Researcher: A tryptophan sitting beside a proline in a loop marks the site on our target, a bacterial DUF427 domain-containing protein.

The target sequence is: MKATWNGHTLAESDATEEVEGNQYFPPASVNRDFLEESDTQTTCPWKGEASYYHLTDGDERAEDAAWYYPAPKDAAAQIEDHVAFYGDHVEVSA

The starting design, a helical minibinder of 90 residues, is: GEEVERAKRELDRLGRELERGLREGVSDEELEEIVDRMLRVVMEAPDERALKDLFMSHKRRLKRILEEVAEREGRISKEARARIVRKLFI

Predicted complex (target, then binder):
């Protein structure tokens, strides 16, 4: 799987987890140069509390366009710290 | 159980209210409040797994309606749409 934004490769991995139609990239596969930590938090009832990144390349910015679960509930333990991306900002493809 | 069935009925009612609000054009704050109530119903239910399929079916319908609303004259702001999407599609 490969995640692309504004011509940049944000993540690439053969070991993504697919949960509820979203691809979750292992933390080591993510290019952190394009990620800025967000103060936004939301809650999934069965996965737990999600934290967010903004995407930026210095010229363009997509706010809260990526999320991850730093402390997921047991049912989502396999995606701990994995990063998922919103499809209206980021193209995710095999 | 009776508590699970009551929660399912409330979740279904809220999902229909959200769809109606999007199609008819209520305030951004009203739309977000409905979403927050839907999440609370699922989180407070005695068996959240029993509600998951129903919640997912409402998410699929909502995704279609949001796409339709984007083709209409400003029924929801971009900012409110993004906040709702963050709450529901994670």
């Amino acid at each position: 799987m490969k995640a692309t934004w504004n011509g940049h490769t944000l993540a690439e991995s053969d070991a993504t987890e697919e949960v509820e139609g979203n691809q979750y990239f292992p933390p080591a596969s993510v290019n952190r140069d394009f990620l800025e930590e967000s103060d936004t938090q939301t809650t999934c009832p069965w996965k737990g509390e999600a934290s967010y990144y903004h995407l930026t390349d210095g010229d363009e910015r997509a706010e809260d366009a990526a999320w991850y679960y730093p402390a997921p509930k047991d049912a989502a333990a396999q995606i701990e710290d994995h990063v998922a991306f919103y499809g209206d900002h980021v193209e995710v493809s095999a | 159980g009776e508590e699970v069935e009551r929660a399912k009925r409330e979740l279904d009612r809220l999902g229909r209210e959200l769809e109606r609000g999007l199609r008819e054009g209520v305030s951004d704050e009203e739309l977000e409040e409905i979403v927050d109530r839907m999440l609370r119903v699922v989180m407070e239910a005695p068996d959240e797994r029993a509600l998951k399929d129903l919640f997912m079916s409402h998410k699929r319908r909502l995704k279609r309606i949001l796409e339709e609303v984007a083709e209409r004259e400003g029924r929801i702001s971009k900012e409110a749409r993004a906040r709702i999407v963050r709450k529901l599609f994670i």

Modeller: Every structure and binding effect we discuss is a computed prediction, not a measurement.

Researcher: The first design changes binder helix 3 with K52L and M56F. K52 forms a salt bridge with target E20, M56 rests against that glutamate, and both touch the tryptophan, target W46. Is the pair a help, a hindrance, or neither?

Modeller: Neither, really: predicted binding is about the same, so the starting design remains the template, the best so far and the base for new changes. L52 and F56 both touch target W46 but leave E20, while binder V42 and F55 lose W46. A new salt bridge from binder E48 to target K73 may offset some of the losses.

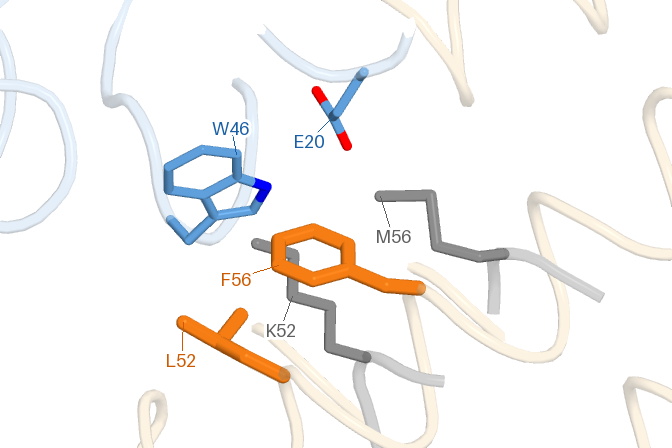
K52L and M56F are shown near target E20 and W46, with old side chains gray, new ones orange and target residues blue. These views use one predicted model apiece and draw its polar contacts as dashes; some don't hold up in repeat predictions, and the text doesn't count them.

Researcher: Binder L39, in helix 2, lies against target P45. Binder R86, in helix 4, touches target Y52 and D64, with a backbone hydrogen bond to the first and a salt bridge to the second. Are L39M and R86Y bad news for binding?

Modeller: Yes, the prediction is worse, and the template stays. The binder cannot be placed reliably on the target, so there are no new contacts to interpret. Tyrosine lacks the charge to pair with target D64, but either change could be responsible.

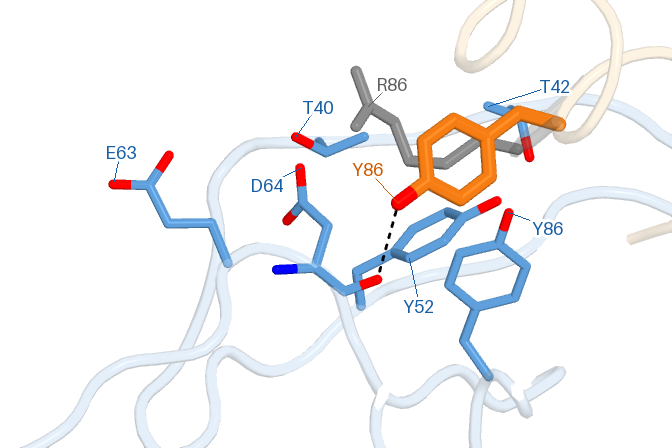
R86Y is shown with nearby target residues, including Y52, D64 and Y86.

Researcher: Would the binder bind better or worse after V26A and E48M? Its loop residue V26 has no lasting target contact, and E48, in helix 3, only grazes target P45, W46 and K73.

Modeller: Far better, by prediction, and both changes enter the template. M48 makes a backbone hydrogen bond with target W46, while binder R86 and F89 gain backbone hydrogen bonds with target T42 and Y86, respectively. An uncharged methionine may suit the proline and tryptophan rings better than glutamate does, though V26A could also contribute.

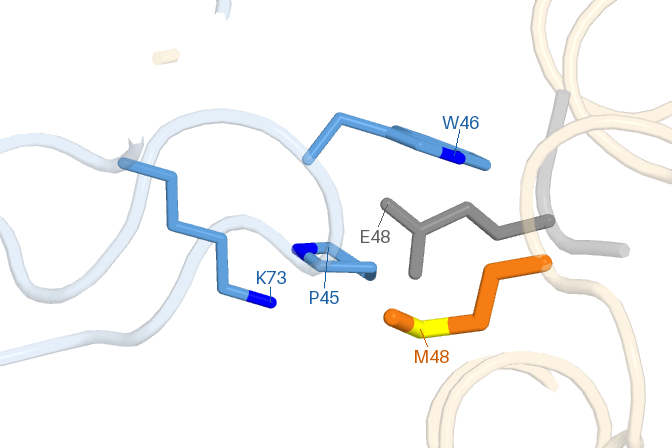
E48M is shown beside target P45, W46 and K73.

Researcher: Binder L31, in helix 2, makes no consistent contact with the target. What is your verdict on L31M: help, hindrance, or neither?

Modeller: A large predicted hindrance, so L31 stays. Methionine makes no steady contact either, yet binder R86 loses its backbone bonds with target T42 and Y52 and its packing against D64, while gaining contact with target Y86. The effect seems indirect, perhaps through the packing of the binder's own helices.

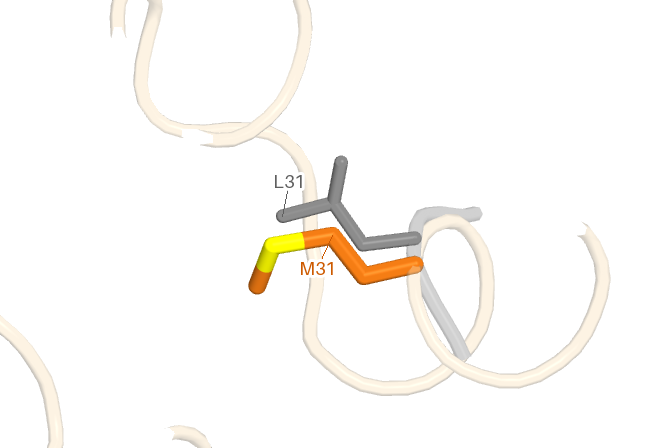
L31M is shown with no target residue close enough to draw.

Researcher: Binder K52 pairs with target E20 and touches W46. The binder's terminal residue, I90, lies against target C44 and W67, with a backbone hydrogen bond to K47. Are K52T and I90M bad news?

Modeller: Yes, binding is expected to weaken, and neither is kept. M90 meets target Y52, W67 and Y86 and makes backbone bonds with Y24, W67 and Y69. However, T52 hardly reaches target W46, and binder M56 loses it. A looser hold on the tryptophan may outweigh the terminal gains, though the changes aren't separated.

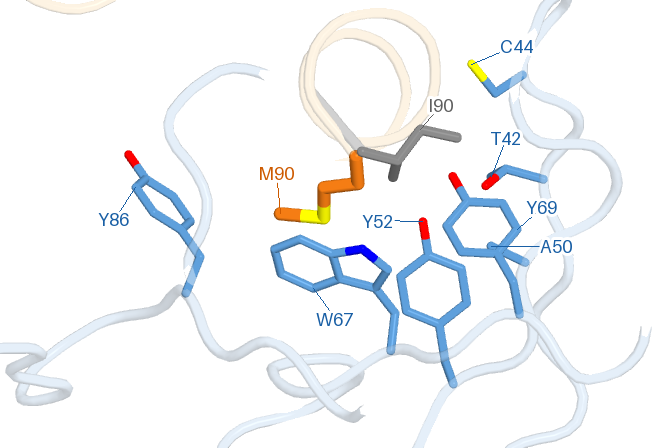
I90M is shown among target residues including C44, Y52, W67 and Y86.

Researcher: Binder F89, ending helix 4, has a backbone bond with target Y86, and I90 still touches target C44 and W67. Is binding better or worse after F89N and I90V?

Modeller: Far worse in the prediction, so both are dropped. N89 hydrogen-bonds to target N22 and touches W67 and Y86, and V90 sits against target A50 and W67. Binder R86 loses its backbone bonds with target T42 and Y52. Two smaller side chains probably bury less of this aromatic surface, despite the new contacts.

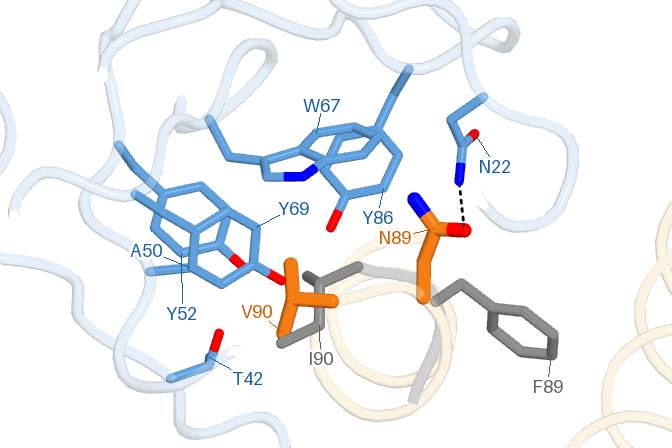
F89N and I90V are shown with target residues including N22, A50, W67 and Y86.

Researcher: I90H alone replaces that isoleucine against target C44 and W67. Does it help, hinder, or do neither?

Modeller: It helps predicted binding, and H90 joins the template. Histidine lies against target W67 and Y86, hydrogen-bonds to Y52, and makes backbone bonds with Y24, K47, W67 and Y69. Binder R81 gains a hydrogen bond to target Y86, although binder K52 loses its salt bridge. A flat ring with polar nitrogens plausibly suits a pocket offering both aromatic faces and tyrosine hydroxyls.

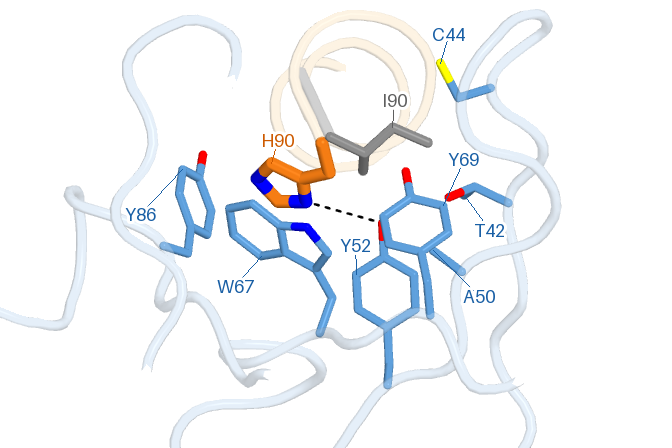
I90H is shown among target residues including Y52, W67, Y69 and Y86.

Researcher: Are A82F and H90P bad news? Binder A82, in helix 4, just brushes target Y86, while H90 holds the network you describe.

Modeller: Yes, very bad news for modelled binding, and the template stands. F82 finds no stable contact. P90 touches target C44 and keeps backbone bonds with K47 and Y69, but gives up the aromatic packing and the bond to Y52. Proline constrains the backbone and cannot donate a hydrogen bond, which may explain the loss, though F82 may share the blame.

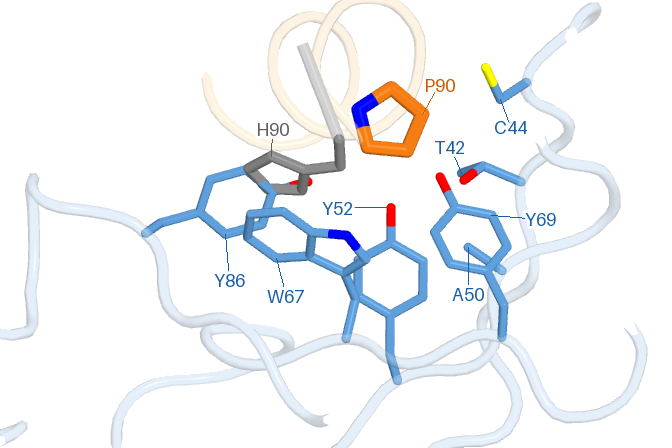
H90P is shown with target residues including C44, Y52, W67 and Y69.

Researcher: Binder M48 touches target P45 and has a backbone bond with W46, while binder V85, in helix 4, rests on target Y86. Would M48W with V85L bind better or worse?

Modeller: Much worse, as computed, so neither carries forward. W48 contacts target W46 and A75 in place of methionine's interactions, and L85 still touches target Y86. Binder K59 also loses a salt bridge with target E20. Extra bulk at either position may disturb how the helices sit.

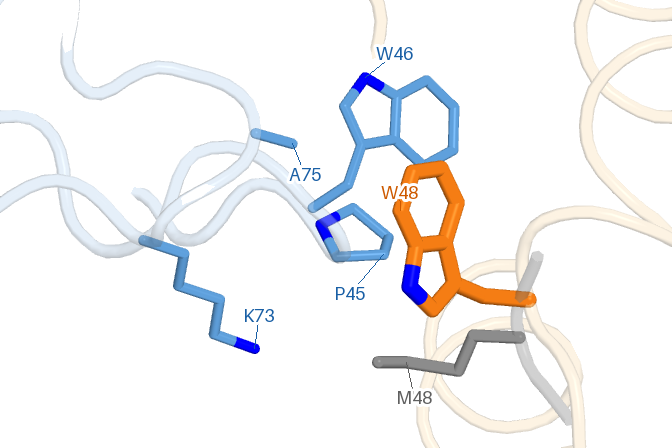
M48W is shown beside target P45, W46, K73 and A75.

Researcher: What is your verdict on L39I with K59I? Binder L39 leans on target P45, and K59, in helix 3, supplies that salt bridge to target E20.

Modeller: A large hindrance to predicted binding, and both are discarded. Neither isoleucine keeps a steady target contact, and target W46 loses its backbone bond with binder M48 and its packing with binder M56. Removing the positive charge beside E20 is a plausible cause, but this pair alone cannot establish it.

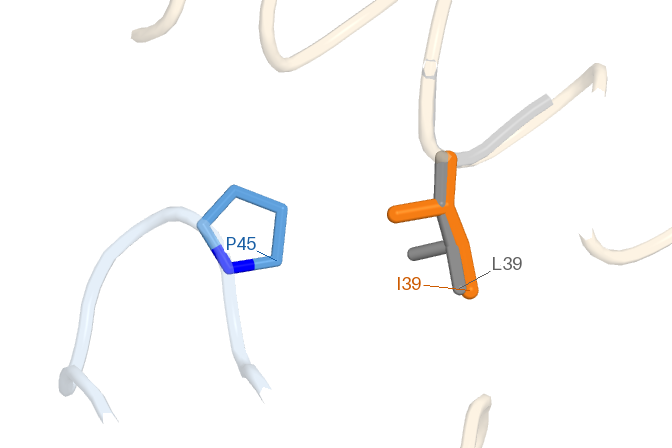
L39I is shown near target P45.

Researcher: Binder V42, in helix 2, nestles against target P45 and W46, while binder K87, in helix 4, skims target T42 and T43. Are V42A and K87R bad news?

Modeller: Yes, computed binding is worse, leaving the template unchanged. Both new residues keep the same partners, so the contacts don't explain it. Alanine may simply cover the two rings less fully than valine does.

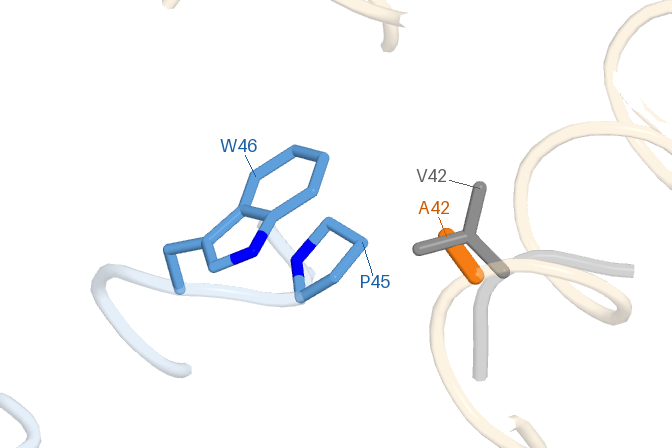
V42A is shown beside target P45 and W46.

Researcher: Binder K52 now touches only target W46, and H90 still hydrogen-bonds to target Y52 in the aromatic pocket. Better or worse after K52L and H90V?

Modeller: Far worse, the prediction says, and neither is retained. L52 stays on target W46, but binder V42 and F55 lose it, as in the earlier design containing K52L. V90 keeps aromatic contacts but loses the hydrogen bonds with target Y24, Y52 and W67. Since that earlier design comes out level, I suspect mainly the loss of histidine, though the backgrounds differ.

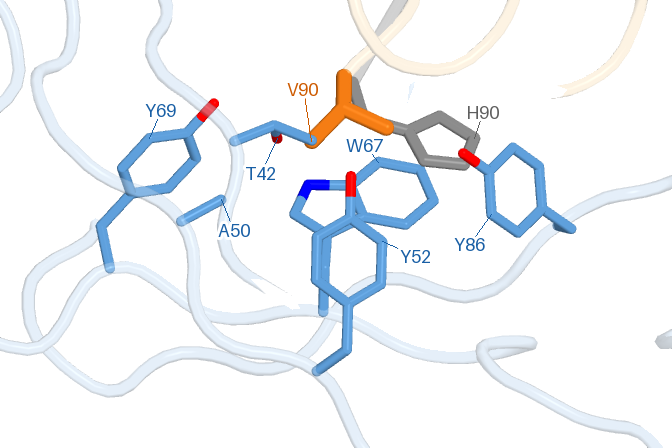
H90V is shown among target residues including Y52, W67 and Y86.

Researcher: Are M48W and M56Q a help, a hindrance, or neither? Binder M48 meets target P45 and W46, and binder M56 lies against target E20 and W46.

Modeller: A predicted hindrance, so the template holds. W48 again leaves target P45 and touches W46 and A75. Q56 hydrogen-bonds to target E20 but abandons W46, and binder R81 loses its bond to target Y86. The new polar contact may not repay the lost nonpolar packing. Both designs containing W48 fare poorly, although neither isolates it.

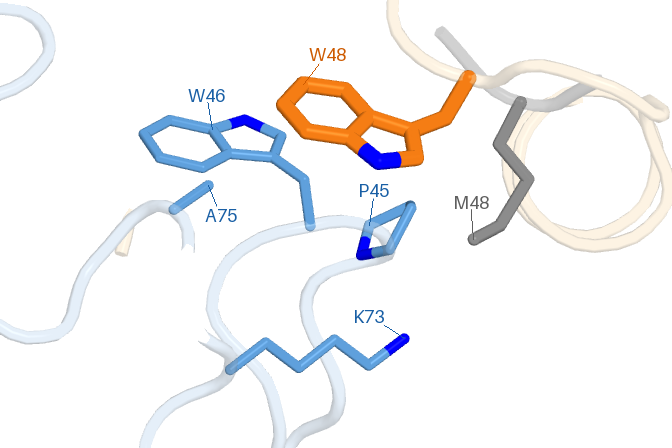
M48W is shown with target P45, W46, K73 and A75.

Researcher: Is L39I bad news by itself, replacing the binder leucine that rests on target P45?

Modeller: No, neither good nor bad: expected binding is similar, and the template keeps L39. I39 only brushes target T43 and P45, so close packing here seems dispensable. That points to K59I, alone or in combination, as the source of the large loss when the two come together.

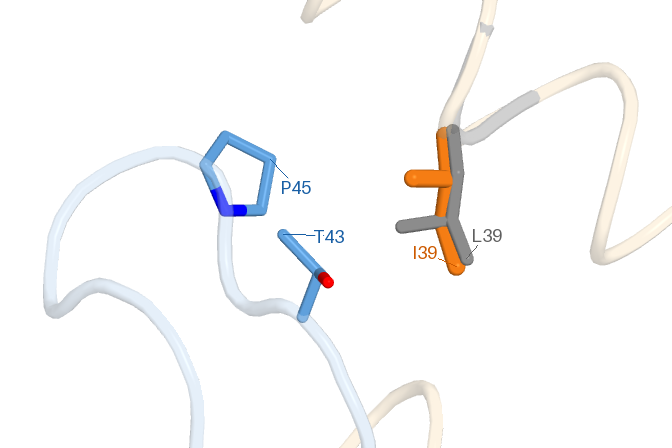
L39I is shown near target T43 and P45.

Researcher: Binder R86 lies against target Y52 and D64 and forms a salt bridge with the latter. Would R86L bind better or worse?

Modeller: Far worse, as modelled, so arginine stays. Leucine still touches target Y52 but loses D64 entirely, and binder H90 loses its backbone bond with target Y24. Nonpolar contact alone seems insufficient here. A need for arginine's reach and charge would also fit the poorer design containing R86Y.

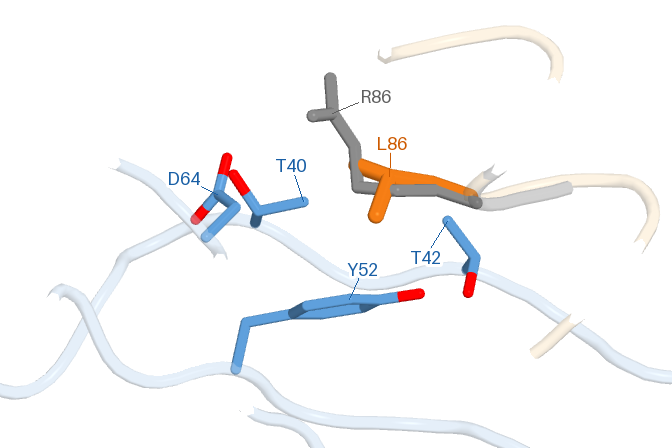
R86L is shown with target T40, T42, Y52 and D64.

Researcher: In binder helix 3, R49 scarcely reaches target W46, while M56 contacts target E20 and W46. Your verdict on R49E with M56F: help, hindrance, or neither?

Modeller: A help, by prediction, and both enter the template. E49 remains at the fringe of target W46, F56 keeps both of methionine's partners, and binder M48 loses its backbone bond with W46, so the contacts offer no clear explanation. Phenylalanine may fit the tryptophan more snugly, but M56F brings no gain alongside K52L, so R49E or the surrounding residues may matter.

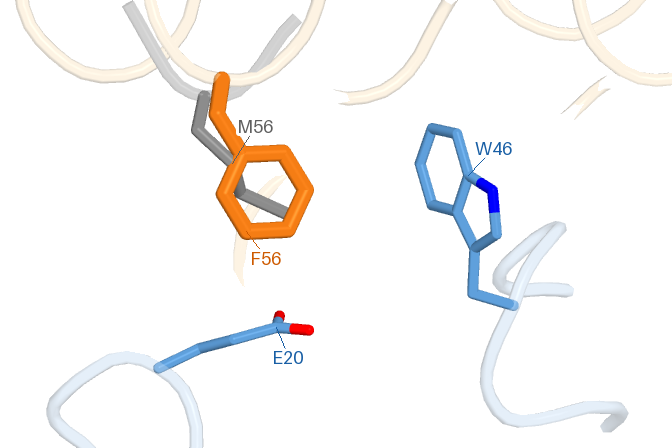
M56F is shown beside target E20 and W46.

Researcher: Which design is the best overall?

Modeller: That one, carrying V26A, E48M, R49E, M56F and I90H. It is predicted to bind far better than the start, with a confidently modelled interface.

Its sequence is: GEEVERAKRELDRLGRELERGLREGASDEELEEIVDRMLRVVMEAPDMEALKDLFFSHKRRLKRILEEVAEREGRISKEARARIVRKLFH

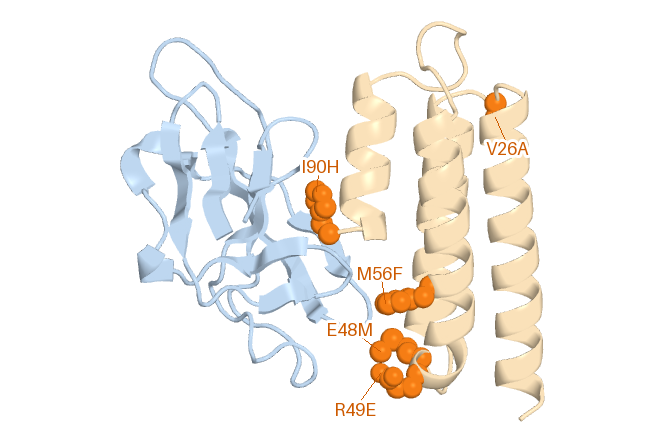
The whole final complex is shown with the target pale blue, the binder pale orange and side chains that differ from the start as orange spheres.

Researcher: What does this target want from a binder?

Modeller: The predictions favor nonpolar cover over target P45 and W46, supplied by binder V42, M43, M48, F55, F56 and probably the hydrocarbon stem of K52. Binder position 39 accepts leucine or isoleucine. They also favor long, positive side chains near the target's acids: binder K59 at E20, R86 at D64 and, in the final complex, R81 at D88.

At the binder's end, A82 and V85 rest on target Y86, and histidine is the favored residue among those tried at 90, apparently because it combines ring packing with hydrogen bonding.

The predictions discourage nonpolar replacements at binder 59 and 86, and methionine at 31, even though it lies off the interface. Less certainly, because the changes come in pairs, they argue against smaller residues at 42, 89 and 90, threonine at 52, glutamine at 56 and tryptophan at 48.